Swapping residues in a nanobody against an Xre/MbcA/ParS-like toxin-binding domain

Our target is a bacterial antitoxin Xre/MbcA/ParS-like toxin-binding domain-containing protein.

Target sequence: MSALLTEAQRVHDARHLSDRLIAEATGAAPSTARDWLAGRSVPTGSRADRLIELVEITDRLARVMDPEYIPIWLSRPLEVLDDDKPIERLAQGDYRSVAQLIGEIEYGVT

Starting nanobody, numbered straight along the chain: QVQLVESGGGLVQPGGSLRLSCAASGFTFGDFFMYWVRQAPGKGPEWLSHMSAGGSKTKYTDSVKGRFTISRDNAKNTLYLQMNSLKPDDTAVYYCVAKDIFQVLKNYWGQGTQVTVSS

Co-folded model of the target and the binder:
């Protein structure tokens, strides 16, 4: 579990995700996300699952976009998601639709 | 009114080099994921390389890795493909393709430029 908090800190620091975005992706309050980033508490249950999925998605995004684009992309309503934001889909547990879009950016030209 | 115009194709001997250019207009160049794709006679389109919207992430298909280099000049809104050590199998029409990373299923294609590698 300490590895999960290390990954949350990396997502915040290296992928430019604010505590608010981390909270939104996991269904937590911003203060709870700040507690995780400070090492004061550890996410459990569905929140831990959402955080693991967020880490994986941001790692995939890092292959196809510069770090400053990652939070912008996650926060933008996308027509292909019926105007949902990718971050909202992640909060709902819909990791697969977001991962599919990243694959379409990388390989969906042919 | 997105426009992509490729240039720099032509006839070249095996082992030769060409630099392709793709002039972009009608959009914010920095918001677009860019690709080079080629289509040889009788074959479907083949992805060769891509470059992220910010320009820091690049990838190449194995058959061109080490020989082709993708680059961009944001001041000129231009994408480039430097092609070295050309082989007859590289003969194709080469296309520049742009994808708005926020309209993930929509690709914009140029008209293509012919590259012919022949003795």
């Amino acid at each position: 579990m300490s590895a999960l908090l290390t990954e949350a800190q990396r997502v915040h620091d290296a992928r430019h995700l604010s505590d608010r975005l981390i909270a939104e992706a996991t269904g937590a309050a911003p203060s709870t996300a700040r507690d995780w980033l400070a090492g004061r508490s550890v996410p459990t249950g569905s929140r831990a699952d959402r955080l693991i999925e967020l880490v994986e998605i941001t790692d995939r995004l890092a292959r196809v976009m510069d770090p400053e684009y990652i939070p912008i992309w996650l926060s933008r309503p996308l027509e292909v998601l019926d105007d949902d934001k990718p971050i909202e889909r992640l909060a709902q547990g819909d990791y697969r639709s977001v991962a599919q879009l990243i694959g379409e950016i990388e390989y969906g030209v042919t | 009114q997105v426009q992509l115009v490729e240039s720099g194709g032509g006839l070249v001997q095996p082992g030769g080099s060409l630099r392709l250019s793709c002039a972009a207009s009608g959009f914010t160049f920095g918001d677009f994921f860019m690709y080079w794709v080629r289509q040889a006679p009788g074959k479907g389109p083949e992805w060769l390389s891509h470059m992220s919207a910010g320009g820091s992430k690049t990838k190449y298909t194995d058959s061109v890795k080490g020989r082709f280099t993708i680059s961009r000049d944001n001041a000129k809104n231009t994408l480039y493909l430097q092609m070295n050590s050309l082989k007859p199998d590289d003969t194709a029409v080469y296309y520049c393709v742009a994808k708005d990373i926020f309209q993930v299923l929509k690709n914009y294609w140029g008209q293509g430029t012919q590259v012919t590698v022949s003795s």

Nothing here has been measured in a lab: the structures are computed, and each effect is called from how a structure prediction model scores the interface.

The first mutant carries F33R, S56K and N107I. In the starting design, the binder's Phe33 packs against Val64 and Ile105 of the target, Ser56 hydrogen-bonds to Asp66 through both backbone and side chain, and the Asn107 side chain bonds to the backbone of Gly108. If these three swaps were made, binding would probably be untouched, so the working design stays as it is. Arg33 now reaches the backbone of Ile105, Lys56 forms a salt bridge with Glu68, and Ile107 packs on Val109. Tyr35, however, loses its bond to Ile105's backbone. Perhaps the new polar and charged contacts simply offset what is lost.

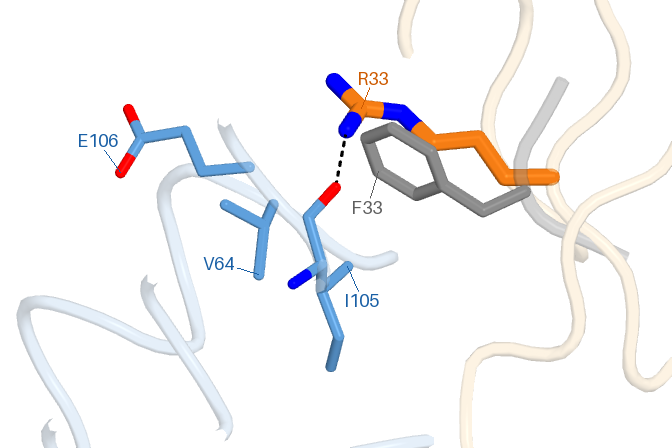
F33R, with the old side chain in gray, the new one in orange, and target residues Val64, Ile105 and Glu106 in blue. Each close-up shows one of several predicted models, with close polar atoms joined by dashes; the text follows the consensus of the predictions, so the two can differ.

Next come G30Y, V104F and N107W. Gly30 offers a backbone hydrogen bond to the target's Tyr69, Val104 packs among Leu101, Glu104 and Ile105, and Asn107 still holds Gly108's backbone. Predicted affinity, with the working design as reference, decreases sharply, and the swaps are dropped. The model cannot place this mutant reliably, so there are no new contacts to describe. Three bulkier side chains arriving together may crowd the interface, though we can't say which matters most.

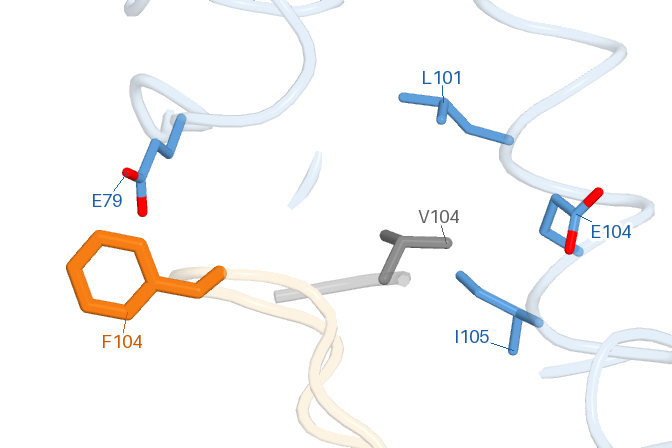
V104F laid onto the earlier design's pose, with target residues Glu79, Leu101, Glu104 and Ile105.

Now Y35F, A53M and K99N. Tyr35 bonds to Ile105's backbone and packs on Val109. Ala53 sits against Tyr69. Lys99 packs on Glu104 and Ile105, and its side chain bonds to the backbone of Gly108. Should the binder carry this trio, its affinity is expected to fall a long way, so we keep what we had. Again the predicted pose is too uncertain to read. One plausible factor is that Asn99 is shorter than lysine and lacks its positive charge, which sits near the acidic Glu104.

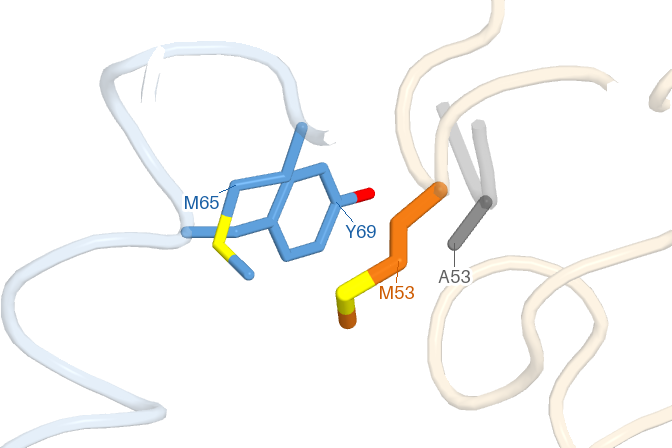
A53M, with target residues Met65 and Tyr69.

The fourth mutant combines G55Y, K99Y, F102W and L105V. Gly55 lies near Asp66 with only slight contact, and Lys99 is as just described. Phe102 packs on Ile72, Trp73, Arg76 and Leu78, while Leu105 covers Val80 and Glu104. For this variant, the modelled strength of binding shrinks drastically, and nothing is carried forward. The model doesn't settle on a dependable arrangement. Tryptophan is larger than phenylalanine and may not fit the same space at 102, but three other swaps came with it.

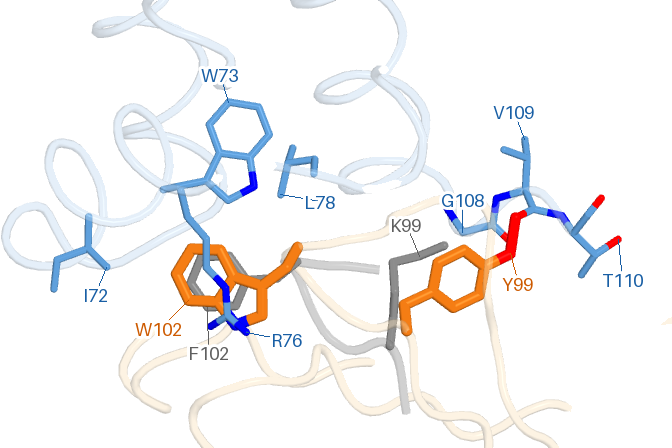
F102W and K99Y, with target residues Ile72, Trp73, Arg76, Leu78, Gly108, Val109 and Thr110.

Then a pair, K57L and Q103N. Lys57 packs on Arg63 and Met65; Gln103 has no steady partner on the target. If both swaps were made, binding would probably be improved, and they join the working design. Leu57 packs on Val64 and Met65, and Asn103 just grazes Val80. Lys99 gives up its bond to Gly108's backbone, evidently at an affordable price. The likely reason is that an uncharged, greasy side chain suits Val64 and Met65 better than a lysine, which also sits close to the positive Arg63.

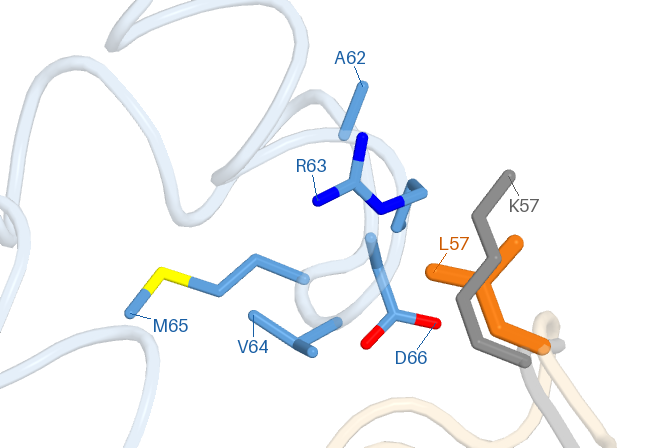
K57L, with target residues Ala62, Arg63, Val64, Met65 and Asp66.

On that new background, we try H50E, G54D, G55Y and L57T. His50 makes only light contact with Glu106. Gly54 and Gly55 both hydrogen-bond to Asp66 through their backbones, and Leu57 is the residue we have just gained. Affinity following these four swaps is predicted to decrease severely, so the working design stands. No trustworthy pose emerges. Charge offers a reasonable suspicion: Glu50 and Asp54 bring negative groups toward Glu106 and Asp66, which are themselves negative.

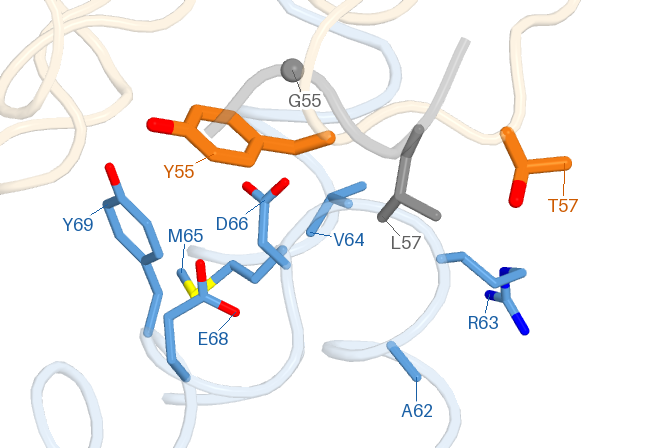
G55Y and L57T laid onto the earlier design's pose, with target residues Ala62, Arg63, Val64, Met65, Asp66, Glu68 and Tyr69.

The next mutant has F33H, H50A, G55R and F102L. Phe33 still packs on Val64 and Ile105, His50 still brushes Glu106, Gly55's backbone holds Asp66, and Phe102 lies across Ile72, Trp73, Arg76 and Leu78. Should the binder carry this set, its affinity will, by prediction, fall heavily; we set it aside. The interface can't be modelled with confidence. Leucine is greasy but has no aromatic ring to set beside Trp73, which may be part of the loss.

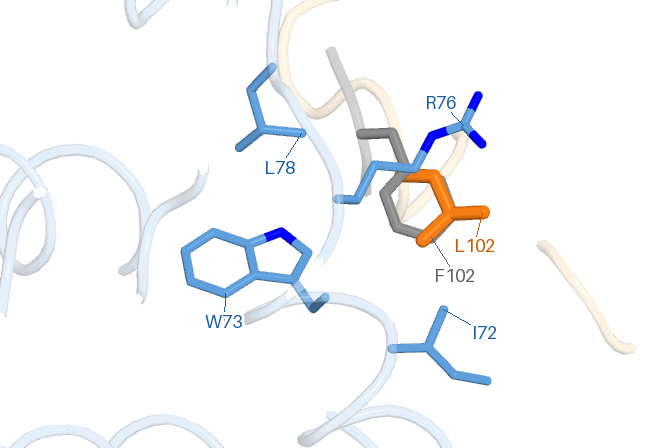
F102L, with target residues Ile72, Trp73, Arg76 and Leu78.

Here are G30Y, G55N and L105I. Gly30 bonds to Tyr69 and Gly55 to Asp66, both through backbone, and Leu105 packs on Val80 and Glu104. For this variant, the computed strength of binding shrinks by a large margin, and the swaps are not kept. This time there is a pose to read. Tyr30 bonds to Asp66 and packs on Tyr69, Asn55 barely meets Asp66, and Ile105 keeps only Val80. Ser52 and Gly54 both lose their hydrogen bonds to Asp66. The new tyrosine's contacts probably don't repay that loss of polar partners around an acidic residue.

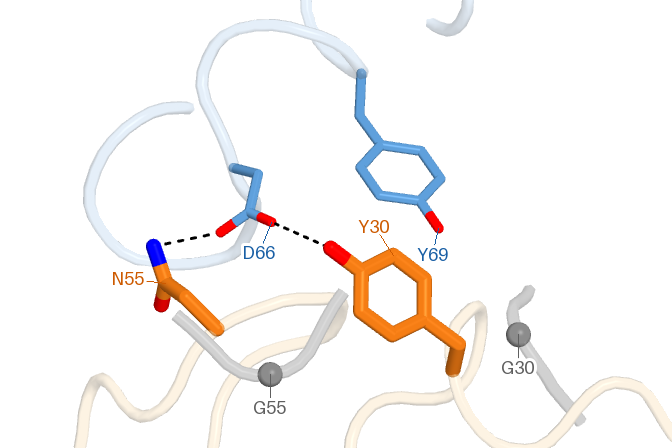
G30Y and G55N, with target residues Asp66 and Tyr69.

Now F33I, A53P and D100N. Phe33 touches Val64 and Ile105, Ala53 packs on Tyr69, and Asp100 has no steady contact. If these swaps were made, binding would probably be improved, and all three go forward. Ile33 keeps Ile105 alone, but Pro53 packs on both Met65 and Tyr69. Asn100 still touches nothing steadily. The extra nonpolar surface of proline over alanine could account for some of the gain, although the trio was never separated.

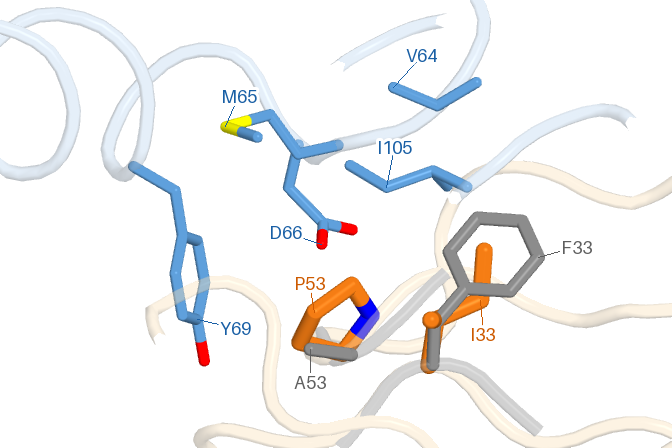
A53P and F33I, with target residues Val64, Met65, Asp66, Tyr69 and Ile105.

We continue with G54V, L57N and V104L. Gly54 bonds to Asp66 through its backbone, Leu57 now packs on Arg63, Val64 and Met65, and Val104 covers Leu101, Glu104 and Ile105. Predicted affinity, against the working design, decreases; the drop is plain but not among the severest, and the swaps are left out. Val54 keeps the backbone bond and adds packing on Asp66 and Tyr69. Leu104 trades Glu104 for Val80. Asn57, however, only bonds to the backbone of Ala62, so a polar side chain has probably given up the greasy contact that leucine supplied.

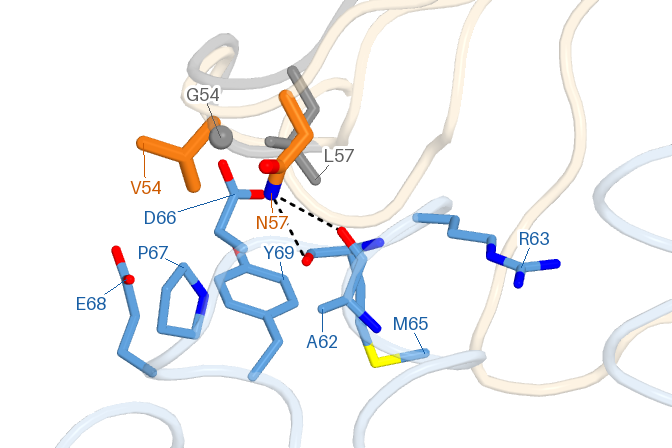
L57N and G54V, with target residues Ala62, Arg63, Met65, Asp66, Pro67, Glu68 and Tyr69.

Two neighbors change next, I101Y and F102W. Ile101 packs on Met65, Tyr69 and Trp73 and makes a backbone bond to Trp73; Phe102 has its usual four partners. Should the binder carry both, its affinity is predicted to fall steeply, so neither is adopted. Tyr101 actually keeps those contacts and adds Val64 and Ile105. Trp102 gains Tyr69 but loses Leu78. Nearby, Pro53 lets go of Met65 and Gly55 of Asp66. The larger rings may disturb their surroundings, but the contact list alone doesn't explain so large a fall.

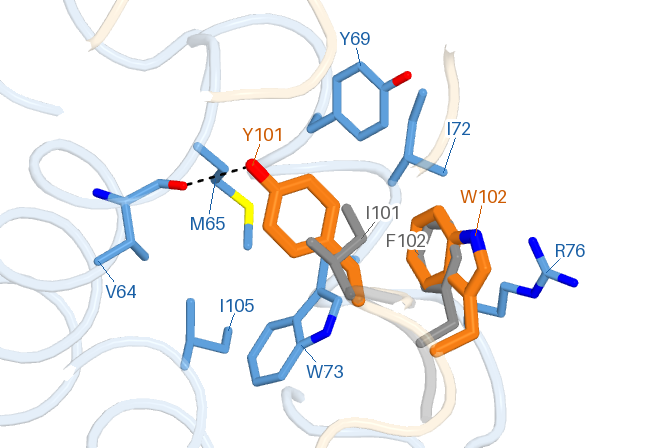
I101Y and F102W, with target residues Val64, Met65, Tyr69, Ile72, Trp73, Arg76 and Ile105.

Four swaps follow: D31E, V104P, L105F and N107I. Asp31 has no steady contact. Val104 packs on Leu101, Glu104 and Ile105, Leu105 on Val80 and Glu104, and Asn107 both bonds to Gly108's backbone and packs on Val109. For this variant, the strength of binding is expected to grow, and all four enter the working design. Glu31 forms a salt bridge with Arg76. Pro104 keeps all three of valine's partners, Phe105 keeps Glu104, and Ile107 keeps Val109. Lys99 now bonds to the backbones of Ile105 and Tyr107. Opposite charges at Glu31 and Arg76 likely help, but we can't divide the credit.

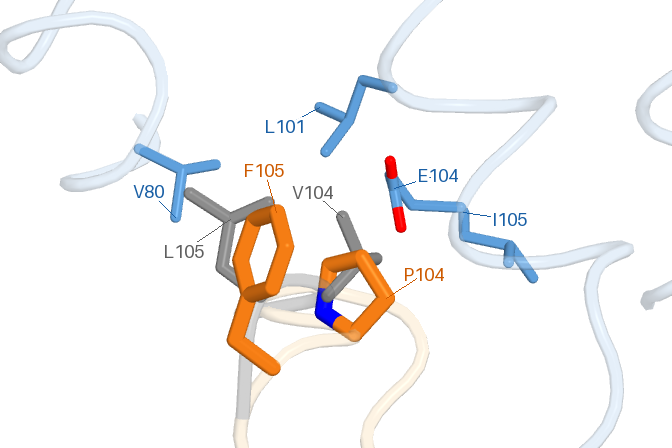
V104P and L105F, with target residues Val80, Leu101, Glu104 and Ile105.

With those in place, we take I33L, P53T, L57A and K99T. Ile33 now only grazes Val64 and Ile105. Pro53 packs on Met65 and Tyr69, Leu57 on Arg63, Val64 and Met65, and Lys99 bonds to the backbones of Glu104, Ile105 and Tyr107. If this set were made, binding would probably be badly compromised, and we stay put. Leu33 packs more fully, and Thr53 gains hydrogen bonds with Val64 and Asp66. Yet Ala57 keeps only Arg63, and Thr99 barely reaches Ile105 and Val109. Shorter side chains at 57 and 99 probably leave too much uncovered.

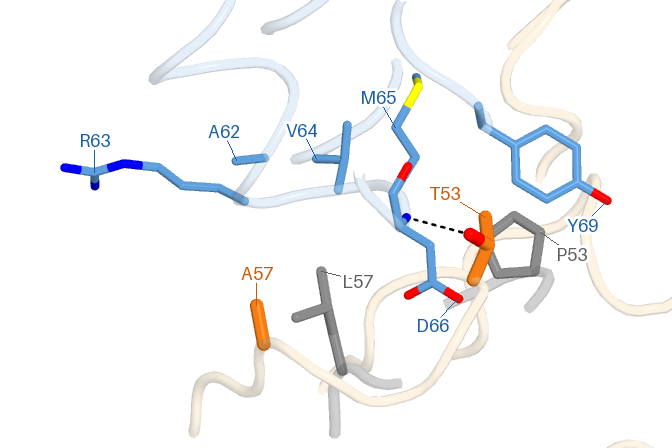
P53T and L57A, with target residues Ala62, Arg63, Val64, Met65, Asp66 and Tyr69.

Next, Y35F, S52R and F102Y. Tyr35 packs on Val109, Ser52 hydrogen-bonds to Asp66, and Phe102 lies on Ile72, Trp73, Arg76 and Leu78. Affinity is predicted to decrease greatly relative to the working design, which is retained. On paper Arg52 looks attractive, with a salt bridge to Asp66 and more besides. Phe35 still packs on Val109. Tyr102, though, loses Ile72, and the Glu31–Arg76 salt bridge disappears. The added polar hydroxyl at 102 may be unwelcome there, but the contacts give no full account.

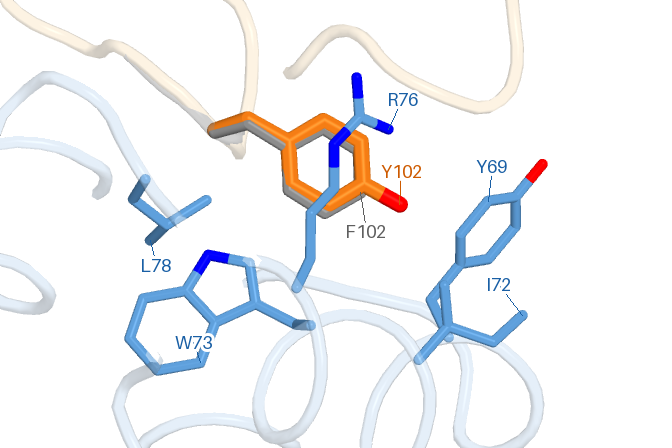
F102Y, with target residues Tyr69, Ile72, Trp73, Arg76 and Leu78.

A smaller mutant now, G30T and L57M. Gly30 bonds to Tyr69 through its backbone, and Leu57 packs on its three partners. Should the binder carry both, its affinity will, by prediction, hold steady, and the working design remains unchanged. Thr30 makes the same backbone bond, and Met57 packs on the same Arg63, Val64 and Met65. Methionine is also nonpolar and similar in size to leucine, which probably explains the even result.

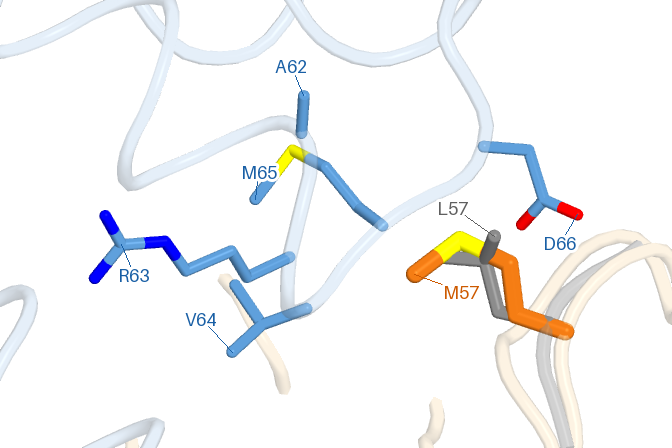
L57M, with target residues Ala62, Arg63, Val64, Met65 and Asp66.

Then S52N and N103F. Ser52 bonds to Asp66, and Asn103 packs on Val80. For this variant, the modelled strength of binding shrinks markedly, and we leave both behind. Asn52 still bonds to Asp66, but Phe103 finds no steady partner. The Glu31–Arg76 salt bridge and Gly55's bond to Asp66 are gone too. Losing those polar links could contribute, though why these swaps would break them isn't clear.

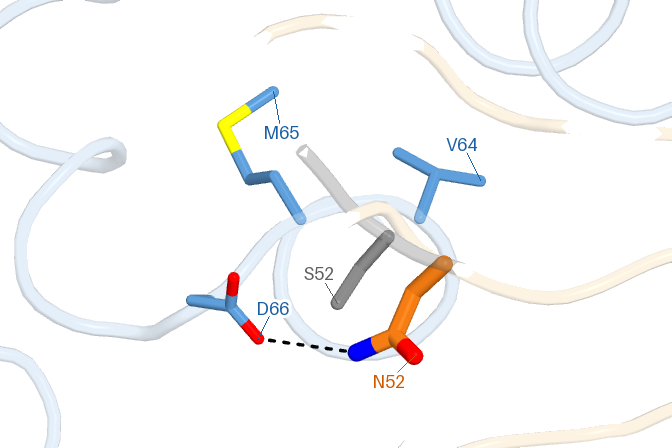
S52N, with target residues Val64, Met65 and Asp66.

Last, Y35E, S52R, G55H and L57R. Tyr35 packs on Val109, Ser52 and Gly55 both bond to Asp66, and Leu57 covers Arg63, Val64 and Met65. If these were made, binding would probably be severely compromised, so they are not kept. Glu35 hardly touches Gly108 and Val109, Arg52 turns to Val64 and Glu106's backbone, and His55 only skims Asp66. Arg57 stays with Arg63 but loses Val64 and Met65. Two positive charges side by side are a likely penalty.

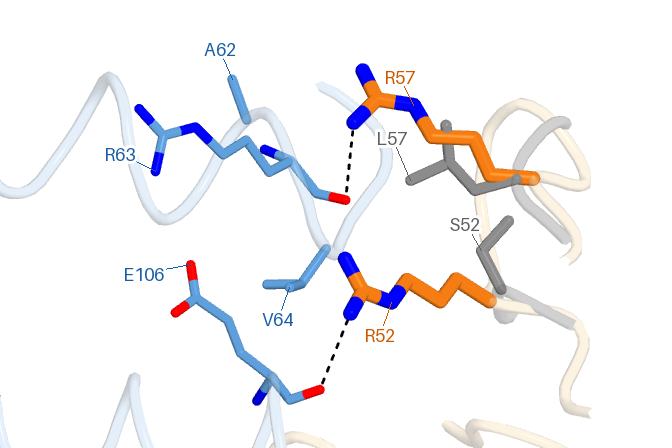
L57R and S52R, with the old binder laid onto the new pose and target residues Ala62, Arg63, Val64 and Glu106.

So the best design overall is the one that took in D31E, V104P, L105F and N107I, on top of K57L, Q103N, F33I, A53P and D100N. Its predicted binding is far better than that of the starting nanobody.

Final sequence: QVQLVESGGGLVQPGGSLRLSCAASGFTFGEFIMYWVRQAPGKGPEWLSHMSPGGSLTKYTDSVKGRFTISRDNAKNTLYLQMNSLKPDDTAVYYCVAKNIFNPFKIYWGQGTQVTVSS

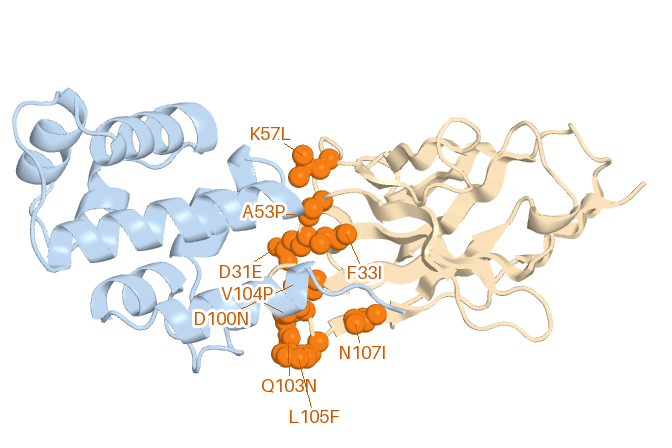
The whole final complex, target in pale blue and binder in pale orange, with the side chains that differ from the start shown as orange spheres.

What does this target want from a binder? The predictions favor a nonpolar side chain at 57, leucine or methionine, over Arg63, Val64 and Met65; the mutants with threonine, asparagine, alanine or arginine there all fall. They favor phenylalanine at 102, against Ile72, Trp73, Arg76 and Leu78, since tryptophan, leucine and tyrosine each appear only in losing sets. Proline at 53 suits Met65 and Tyr69.

Around Asp66, they favor a compact, polar loop: Ser52, Gly54, Gly55 and Ser56. Larger replacements at 52, 54 and 55 come only with losses, while Lys56 is tolerated in one mixed set. At the other edge, keep Lys99 for the backbones of Glu104, Ile105 and Tyr107, and Tyr35 beside Val109. Pro104, Phe105 and Ile107 cover the nonpolar patch and Glu104, and Glu31 can pair with Arg76.

What to avoid is extra negative charge near Asp66 and Glu106, positive charge at 57 beside Arg63, and bulk where glycine serves. Hold all this with some doubt: every mutant combined several swaps, so no single position has been tested alone.